The target was TusB, a sulfurtransferase complex subunit from Candidatus Lokiarchaeota: MQEKKKIVYLYGFSHTNDAKFDILFEIIQEHSQLNIDMIIIFLHDGVIGTSKRTLTTEKLRNLLNLPISVYALIPDIKARGMDPKTLNDKVKGIGYDQLVDVLVESEKIVSWM

The starting binder was an antibody Fv: VH: QVQLVQSGGGLVKPGGSLRLSCAASGFTFSRSRMSWIRQAPGKGLEWVSDITAIRGITEYADFVKGRLTISRDNVKNSMYLHMNSLRVEDTAVYYCARRGQGYFVWGQGTLVTVSA VL: EIVMTQSPGTLSLSPGETATLSCRASQMDDPSFIAWYQQRRGQAPRLLIYGDYLRATDTPDRFRGSGSGTDFILTISRLEPEDFAVYYCQYSNDGISTFGQGTKLEIK

In silico complex, binder last:
């Protein structure tokens, strides 16, 4: 059984920057229709807006409805005074060890930071 | 295609030793975290050990620590479980697995029977 | 520390019906991931659902994972004969994985 190629997107900008997030969404949406395993990791300011305690933007909601893995880096969440336990149900908090595992396993890493 | 082909099981007396082997293909073994999980006859699944891809960092379940050693050979795309001081309660099917983020992809399993 | 409890222990249904299998964690630590496995008699476990709800590559769309907090559900719609097997849920965090005791789905 052939395993899909894995592509990881690191996204470090606030979700209120519509232009960058729109481009990301279009790329992810197009790749999700292909035989590609897509992973999004929110880090830096990209963790802002991933909490249930804030209004989820329409753009983030649409991304989270795609059949992809979406992670947020717990140290970056904590550094901004946020609580990882309040993450959106479709966003999984990860630590540095899991981040390393994902990056090592990935064939291609695309950084938007 | 992900394939994990296991060998090295069998019957051994209590206190004995055994080496289980797992040959990998169909994925980049050298980039993958690998695991052993076991299942005693008629029982559930029990995690045994992990080994990371880059640094080769190992983790073990408390019940087997000190008796089992996990290792890997990235040139041969193979993982091993060195089992020493085996007890009757170690009787199980041992599965090698590729570990992803919170999940496993399993080999076919190798039966280890520890009996006097 | 974390115990995964599956219910029911055995579920008897006919092909074409919908199965609902439950899995409850005694607590949830961050990070946490839920996966579901199928194990047919004499075979190795097969990954069905990972990341709480994502289907593995070869998992039919009649398999659906859902839930939040400490309560998780595997739903199998339009049961096929090959779906009658044992199902395990799994909790995983940074290093340790814990399996539920399994639910046997048997044909009525």
């Amino acid at each position: 059984m052939q395993e899909k190629k894995k592509i990881v997107y690191l996204y470090g900008f606030s979700h209120t920057n519509d232009a960058k997030f729109d481009i990301l969404f279009e790329i992810i949406q197009e790749h999700s229709q292909l035989n590609i395993d897509m992973i999004i990791i929110f880090l830096h300011d990209g963790v802002i807006g991933t909490s249930k305690r804030t209004l989820t933007t329409e753009k983030l909601r649409n991304l989270l409805n795609l059949p992809i893995s979406v992670y947020a880096l717990i140290p970056d969440i904590k550094a901004r005074g946020m609580d990882p336990k309040t993450l959106n149900d479709k966003v999984k908090g990860i630590g540095y060890d899991q981040l390393v595992d994902v990056l090592v396993e990935s064939e291609k890493i695309v950084s938007w930071m | 295609q992900v394939q994990l082909v296991q060998s090295g099981g069998g019957l051994v007396k209590p206190g004995g030793s055994l080496r289980l082997s797992c040959a990998a293909s169909g994925f980049t073994f050298s980039r993958s975290r690998m695991s052993w999980i076991r299942q005693a006859p008629g029982k559930g699944l029990e995690w045994v050990s992990d080994i990371t891809a880059i640094r080769g960092i190992t983790e073990y379940a408390d019940f087997v620590k000190g008796r089992l050693t996990i290792s890997r050979d990235n040139v041969k795309n193979s993982m091993y479980l060195h089992m020493n001081s085996l007890r009757v309660e170690d009787t199980a099917v041992y599965y090698c697995a590729r570990r992803g983020q919170g999940y496993f992809v399993w080999g076919q399993g190798t039966l280890v029977t520890v009996s006097a | 520390e974390i115990v995964m409890t599956q219910s029911p222990g055995t579920l008897s249904l006919s092909p074409g019906e919908t199965a609902t299998l439950s899995c409850r964690a005694s607590q949830m630590d961050d990070p946490s991931f839920i996966a579901w496995y199928q194990q047919r008699r004499g075979q190795a476990p097969r990954l069905l659902i990972y990341g709480d709800y994502l289907r593995a590559t070869d998992t039919p769309d009649r398999f659906r994972g859902s839930g939040s907090g400490t309560d998780f559900i595997l739903t199998i719609s339009r049961l096929e004969p090959e779906d009658f097997a044992v199902y395990y849920c799994q909790y995983s965090n940074d290093g340790i994985s814990t399996f539920g005791q399994g639910t046997k789905l048997e044909i009525k």

Binder residues are marked HC (heavy chain) or LC (light chain) and numbered sequentially along each; unmarked residues belong to TusB. All structures and outcomes were computer predictions, with nothing measured.

The site combined a hydrophobic patch (Tyr71, Ile74, Ile94) with lysines, including Lys92, and the acidic Glu3, Asp97, Asp101 and Glu105. Initially, CDR-L1 covered the patch, while HC Arg33 and HC Arg98 formed salt bridges with Asp101 and Glu3, respectively.

## Variant 1

LC Tyr53Glu replaced a CDR-L2 ring that lay against Lys90. It scored far below the starting design, which remained the current lead. No reliable pose emerged, but a possible charge pair with the lysine was apparently a poor exchange for aromatic packing.

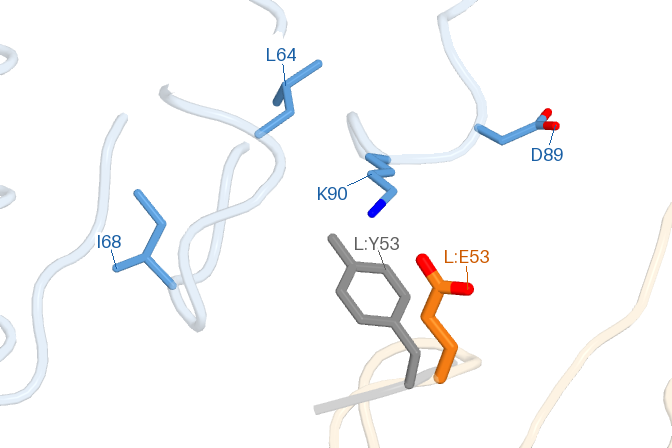
LC Tyr53Glu is shown near Asp89 and Lys90, with the old side chain gray, the new one orange and target residues blue. In every panel, a dashed line is a polar contact in that particular model; the text goes by what most predictions agree on, which may be fewer bonds.

## Variant 2

HC Arg31Lys + LC Asp52Gly changed an arginine that touched Val104 and hydrogen-bonded to the Ser106 backbone, and an aspartate paired with Lys92. Predicted binding was worse, and both were dropped. The complex could not be modelled confidently; losing either set of contacts may have been responsible.

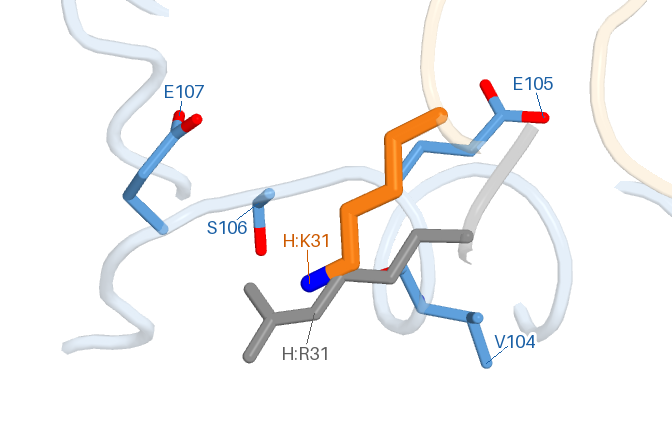
HC Arg31Lys is shown beside Val104 and Ser106.

## Variant 3

In HC Gly26Ile + HC Gln101Val + LC Ser32Asn, the glycine had grazed Glu3, the CDR-H3 glutamine had rested on Tyr71, Gln98 and Val102, and the serine's backbone had bonded to Lys92.

The variant scored above the start and became the current lead. HC Val101 retained Tyr71 and Gln98, LC Asn32 kept the backbone bond, and HC Ile26 only brushed the N-terminus. Elsewhere, LC Asp30 gained a salt bridge with Lys85. A compact nonpolar valine may suit Tyr71, though this variant did not isolate it.

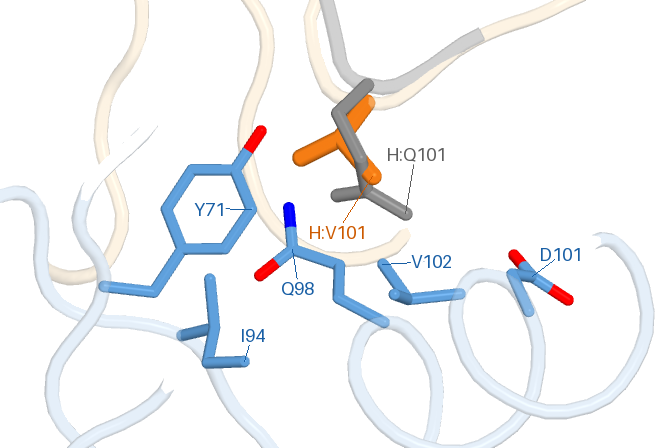
HC Gln101Val is shown with Tyr71, Gln98 and Val102.

## Variant 4

LC Asp30Tyr + LC Phe33Ala altered CDR-L1. The aspartate had touched Pro84 and paired with Lys85 but sat near Asp83; the phenylalanine had covered Tyr71, Lys92 and Ile94.

Predicted to bind better, the pair was carried forward. LC Tyr30 lay against Ile74, Ile94 and Gly95, bonding to the Gly95 backbone, while LC Ala33 hardly reached Lys92. New aromatic packing and less repulsion may have outweighed the lost ring.

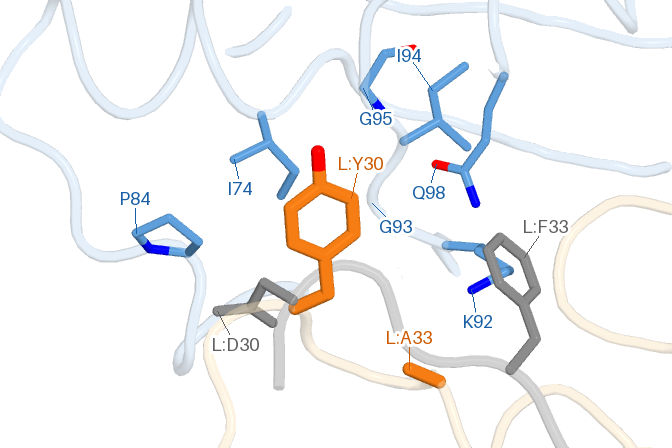
LC Asp30Tyr + LC Phe33Ala is shown around Ile74, Lys92, Ile94 and Gly95.

## Variant 5

HC Phe27Ala + LC Tyr30Arg removed two rings, the first against Glu3 and the second on Ile74, Ile94 and Gly95. This scored far below the current lead and gave no dependable pose. Arginine plausibly suited the hydrophobic patch poorly, although the missing phenylalanine could also have mattered.

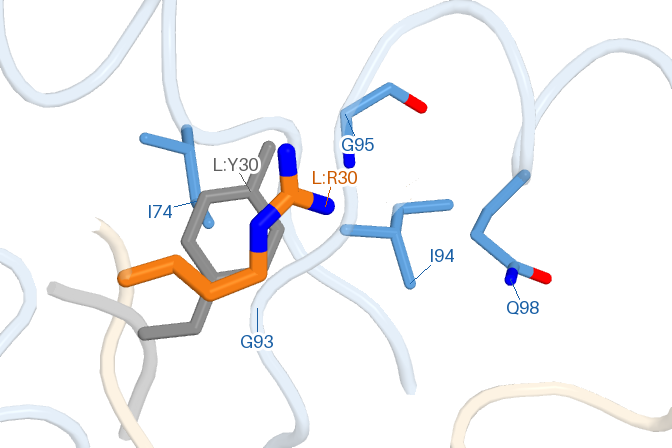
LC Tyr30Arg is shown near Ile74, Ile94 and Gly95.

## Variant 6

LC Ser92Asp put a charge at a CDR-L3 position with no persistent target contact. It scored above the current lead and replaced it. The aspartate formed a salt bridge with Lys92 and a hydrogen bond with Gln98, which probably more than repaid the backbone hydrogen bonds lost nearby.

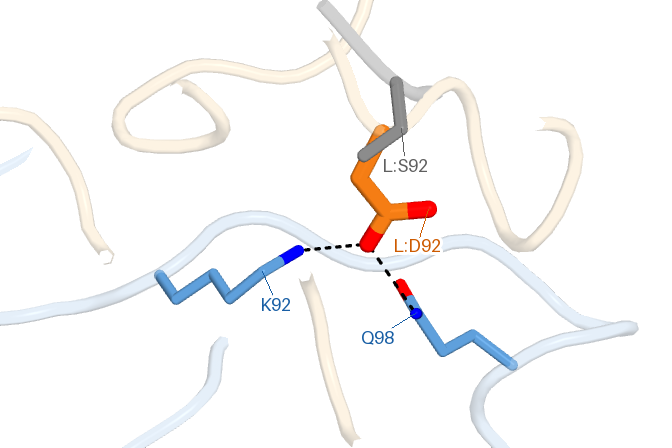
LC Ser92Asp is shown with target Lys92 and Gln98.

## Variant 7

Next came LC Leu54Asn + LC Asn93Asp + LC Asp94Gln. Only LC Asp94 had consistently engaged the target, bonding to the backbones of Gly95, Asp97 and Gln98 while close to the negative charge of Asp97.

The set was predicted to bind better and was kept. LC Gln94 settled against Ile74 and Gly95; the other two still made no lasting contact. Relief of repulsion was a likely contributor, but the three effects were not separated.

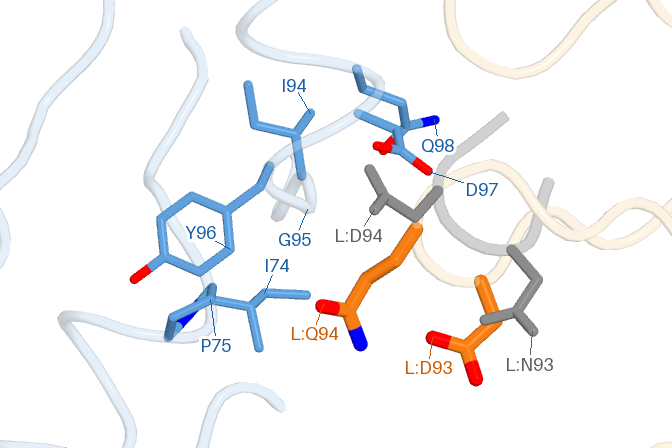
LC Asn93Asp + LC Asp94Gln is shown near Ile74, Gly95 and Asp97.

## Variant 8

HC Thr28Ser + HC Val101Met + LC Asn32Tyr changed a threonine without stable contacts, a valine on Tyr71 and Lys92, and an asparagine bonded to Lys92 and the backbones of Asp89 and Val91.

The result fell far below the current lead. HC Ser28 stayed unengaged, HC Met101 spread across Tyr71, Ile94, Gln98 and Val102, and LC Tyr32 merely skimmed Lys92. The lost hydrogen bonds, the longer CDR-H3 side chain, or both may have been costly.

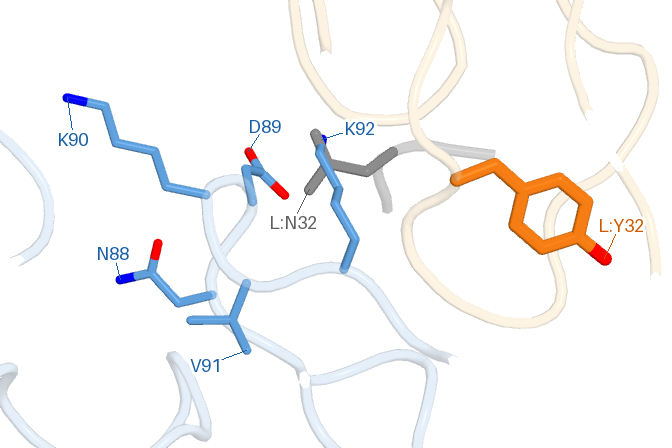
LC Asn32Tyr is shown beside Asp89, Val91 and Lys92.

## Variant 9

HC Val101Gln + LC Gln94Asn restored glutamine at the Tyr71 and Lys92 contact and shortened the residue on Ile74 and Gly95. Modelled binding was far worse. HC Gln101 added Gln98 and Val102, and LC Asn94 bonded to Gly95 and Gln98, but HC Ser32 and HC Arg98 lost their bonds to Glu105. The local gains may have come at the expense of fit elsewhere.

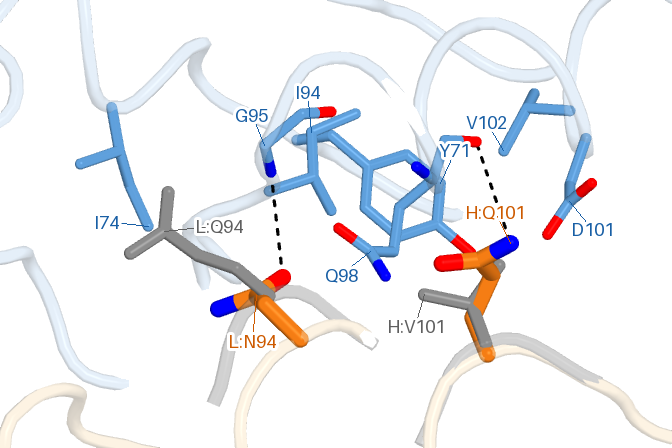
HC Val101Gln + LC Gln94Asn is shown with Tyr71, Ile74, Gly95 and Gln98.

## Variant 10

HC Val101Trp + LC Tyr30Ile + LC Asn32Arg replaced the valine on Tyr71 and Lys92, the tyrosine now on Ile74 and Pro84, and the asparagine holding Asp89, Val91 and Lys92.

The variant scored far below the current lead and docked differently. HC Trp101 lay around Lys6, Ile39 and Glu105, LC Ile30 met Lys92, and LC Arg32 bonded to the backbone from Leu64 to Leu66. The original arrangement probably could not accommodate these side chains together.

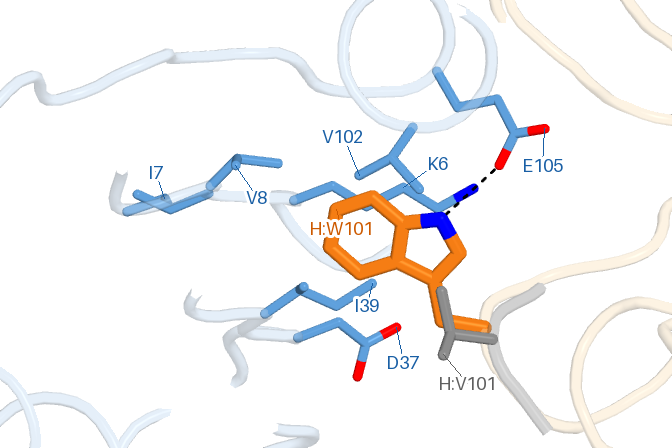
HC Val101Trp is shown near Lys6, Ile39 and Glu105, with the old binder laid onto the new pose.

## Variant 11

In HC Thr28Gln + HC Ser32Val + LC Asn32Asp, the threonine had lacked a steady partner, the serine had bonded to Glu105, and the asparagine had held Asp89, Val91 and Lys92.

Binding was predicted to be far worse. HC Gln28 gained a hydrogen bond to Glu107, but HC Val32 only touched Glu105, and LC Asp32 kept just its backbone bond to Lys92. Aspartate's side chain cannot donate hydrogen bonds to backbone carbonyls, which may explain part of the loss.

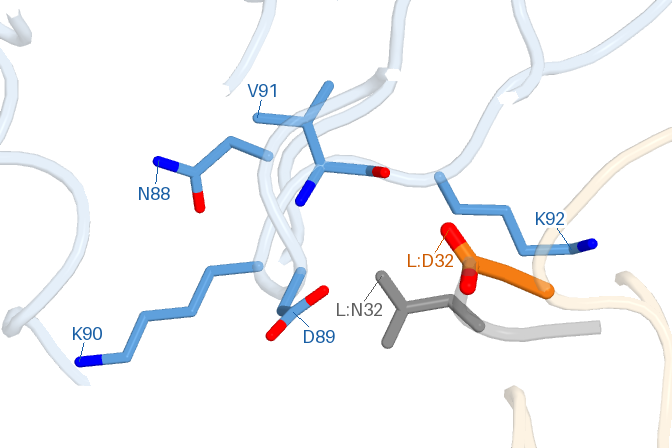
LC Asn32Asp is shown alongside Asp89, Val91 and Lys92.

## Variant 12

LC Gly95Tyr added a ring where CDR-L3 had lightly touched Gln98. It scored below the current lead. The tyrosine leaned on Asp97, but LC Asp92 lost both Lys92 and Gln98, suggesting that the bulk disturbed the loop.

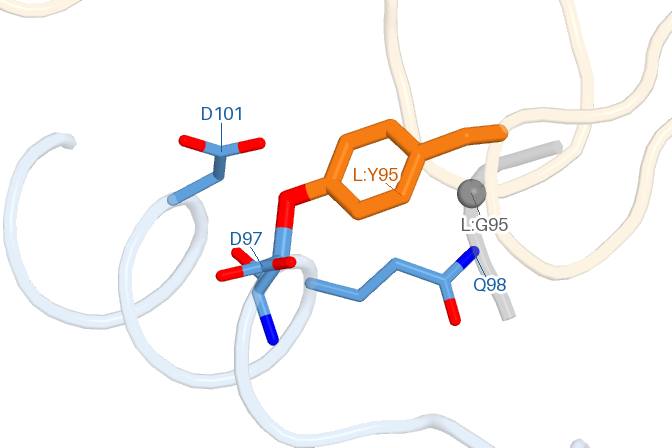
LC Gly95Tyr is shown near Asp97, Gln98 and Asp101.

## Variant 13

HC Gly102Lys + LC Asp92Trp + LC Gln94Ile replaced a glycine grazing Lys92 and Gln98, the aspartate bonded to both, and the glutamine on Ile74 and Gly95. The combination was predicted to bind far worse, with no trustworthy pose. Removing the partner of Lys92 while adding a positive charge nearby was a plausible cause.

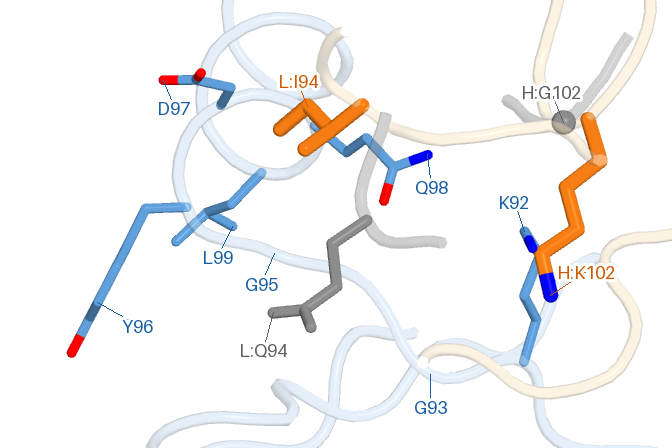
HC Gly102Lys + LC Gln94Ile is shown near Lys92, Gly95 and Gln98, with the variant laid onto the earlier pose.

## Variant 14

HC Val101Gln alone exchanged the valine on Tyr71 and Lys92 for the starting residue. It scored far below the current lead. Glutamine touched Tyr71, Gln98 and Val102, while HC Ser32 lost Glu105 and HC Arg33 lost its packing against Asp101. The position appeared to prefer a compact nonpolar group over longer reach.

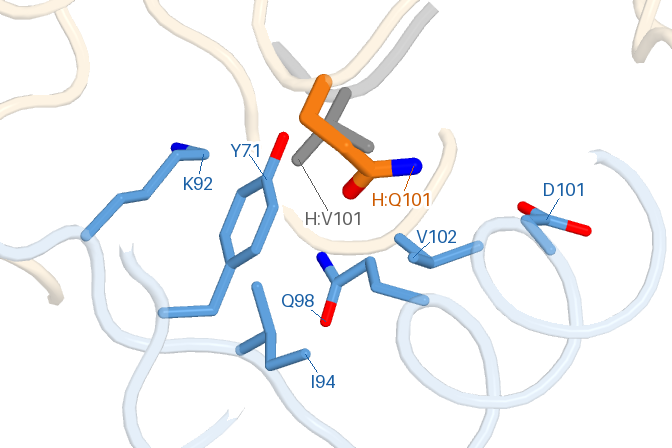
HC Val101Gln is shown among Tyr71, Lys92, Gln98 and Val102.

## Variant 15

HC Ser32Tyr enlarged the CDR-H1 residue hydrogen-bonded to Glu105. It scored about level with the current lead, which was retained. Tyrosine bonded to Lys6 and rested on Glu105, and HC Arg31 gained a salt bridge with Glu107 as HC Arg98 lost one with Glu105. Gains and losses seemingly cancelled.

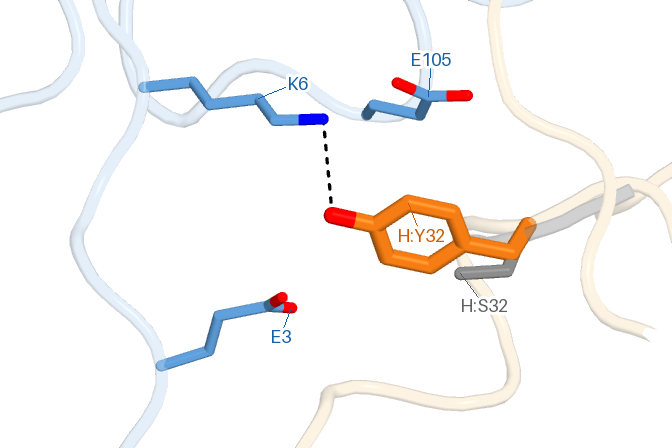
HC Ser32Tyr is shown with Glu3, Lys6 and Glu105.

## Variant 16

LC Asp92Ser reverted the residue bonded to Lys92 and Gln98. Predicted binding became far worse. Serine held neither partner, and LC Gln94 slipped off Ile74, supporting the inference that the carboxylate anchored CDR-L3.

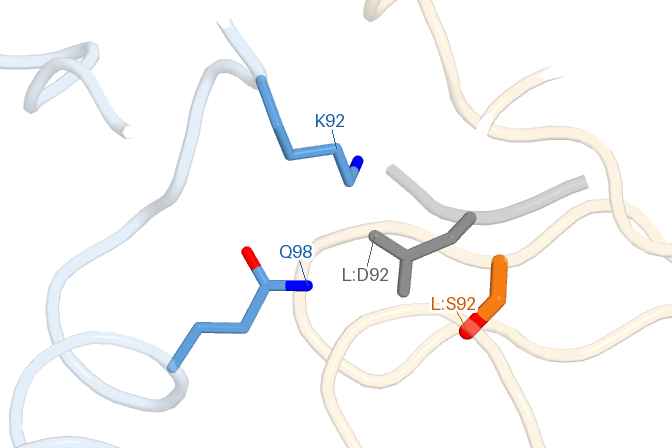
LC Asp92Ser is shown beside target Lys92 and Gln98.

## Variant 17

HC Ile26Pro + HC Arg33Tyr + LC Tyr30Leu changed an isoleucine brushing the N-terminus, the arginine paired with Asp101, and the tyrosine on Ile74 and Pro84.

The set scored far below the current lead. HC Pro26 grazed Met1, LC Leu30 touched Ile74, Pro84 and Lys85, and HC Tyr33 met Asp101 without a salt bridge. That lost charge pair was a likely cause, though it was never tested alone.

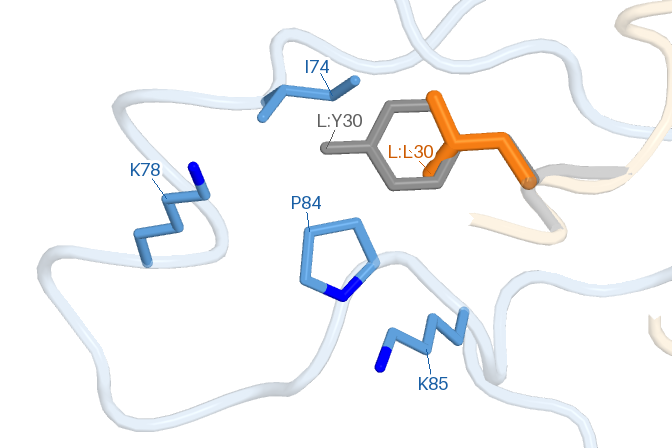
LC Tyr30Leu is shown near Ile74, Pro84 and Lys85.

## What the predictions favored

Variant 7 was the best design overall, scoring far above the start with a confidently modelled interface. It carried HC Gly26Ile + Gln101Val and LC Asp30Tyr + Ser32Asn + Phe33Ala + Leu54Asn + Ser92Asp + Asn93Asp + Asp94Gln.

Its sequence was: VH: QVQLVQSGGGLVKPGGSLRLSCAASIFTFSRSRMSWIRQAPGKGLEWVSDITAIRGITEYADFVKGRLTISRDNVKNSMYLHMNSLRVEDTAVYYCARRGVGYFVWGQGTLVTVSA VL: EIVMTQSPGTLSLSPGETATLSCRASQMDYPNAIAWYQQRRGQAPRLLIYGDYNRATDTPDRFRGSGSGTDFILTISRLEPEDFAVYYCQYDDQGISTFGQGTKLEIK

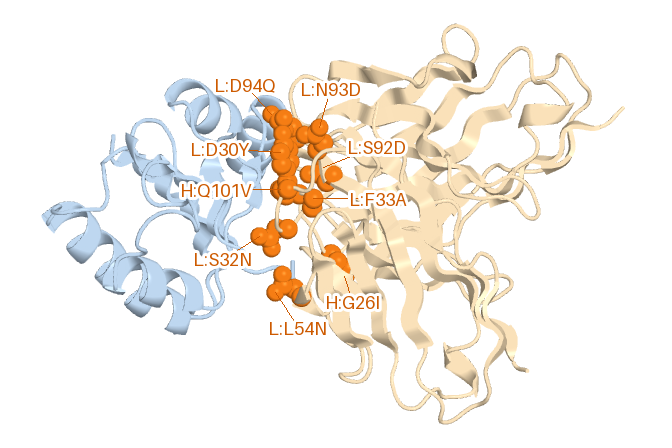
The final complex is shown with TusB pale blue, the binder pale orange and side chains that differ from the start as orange spheres.

The predictions most clearly favored an acid at LC 92, facing Lys92 and Gln98, and a compact hydrophobic residue at HC 101, against Tyr71. Single substitutions supported both.

Combined substitutions pointed less firmly to tyrosine at LC 30 on Ile74, asparagine at LC 32 for the Asp89 and Val91 backbones, neutral glutamine at LC 94, and arginine at HC 33 opposite Asp101. HC Arg31 and HC Ile54 covered Val104, HC Arg98 paired with Glu3 and Glu105, and HC 32 accepted serine or tyrosine.

The predictions disfavored glutamate in place of LC Tyr53, a bulky ring at LC 95, and every variant that lengthened HC Val101. Added contacts generally failed to help when established salt bridges or hydrogen bonds were given up for them.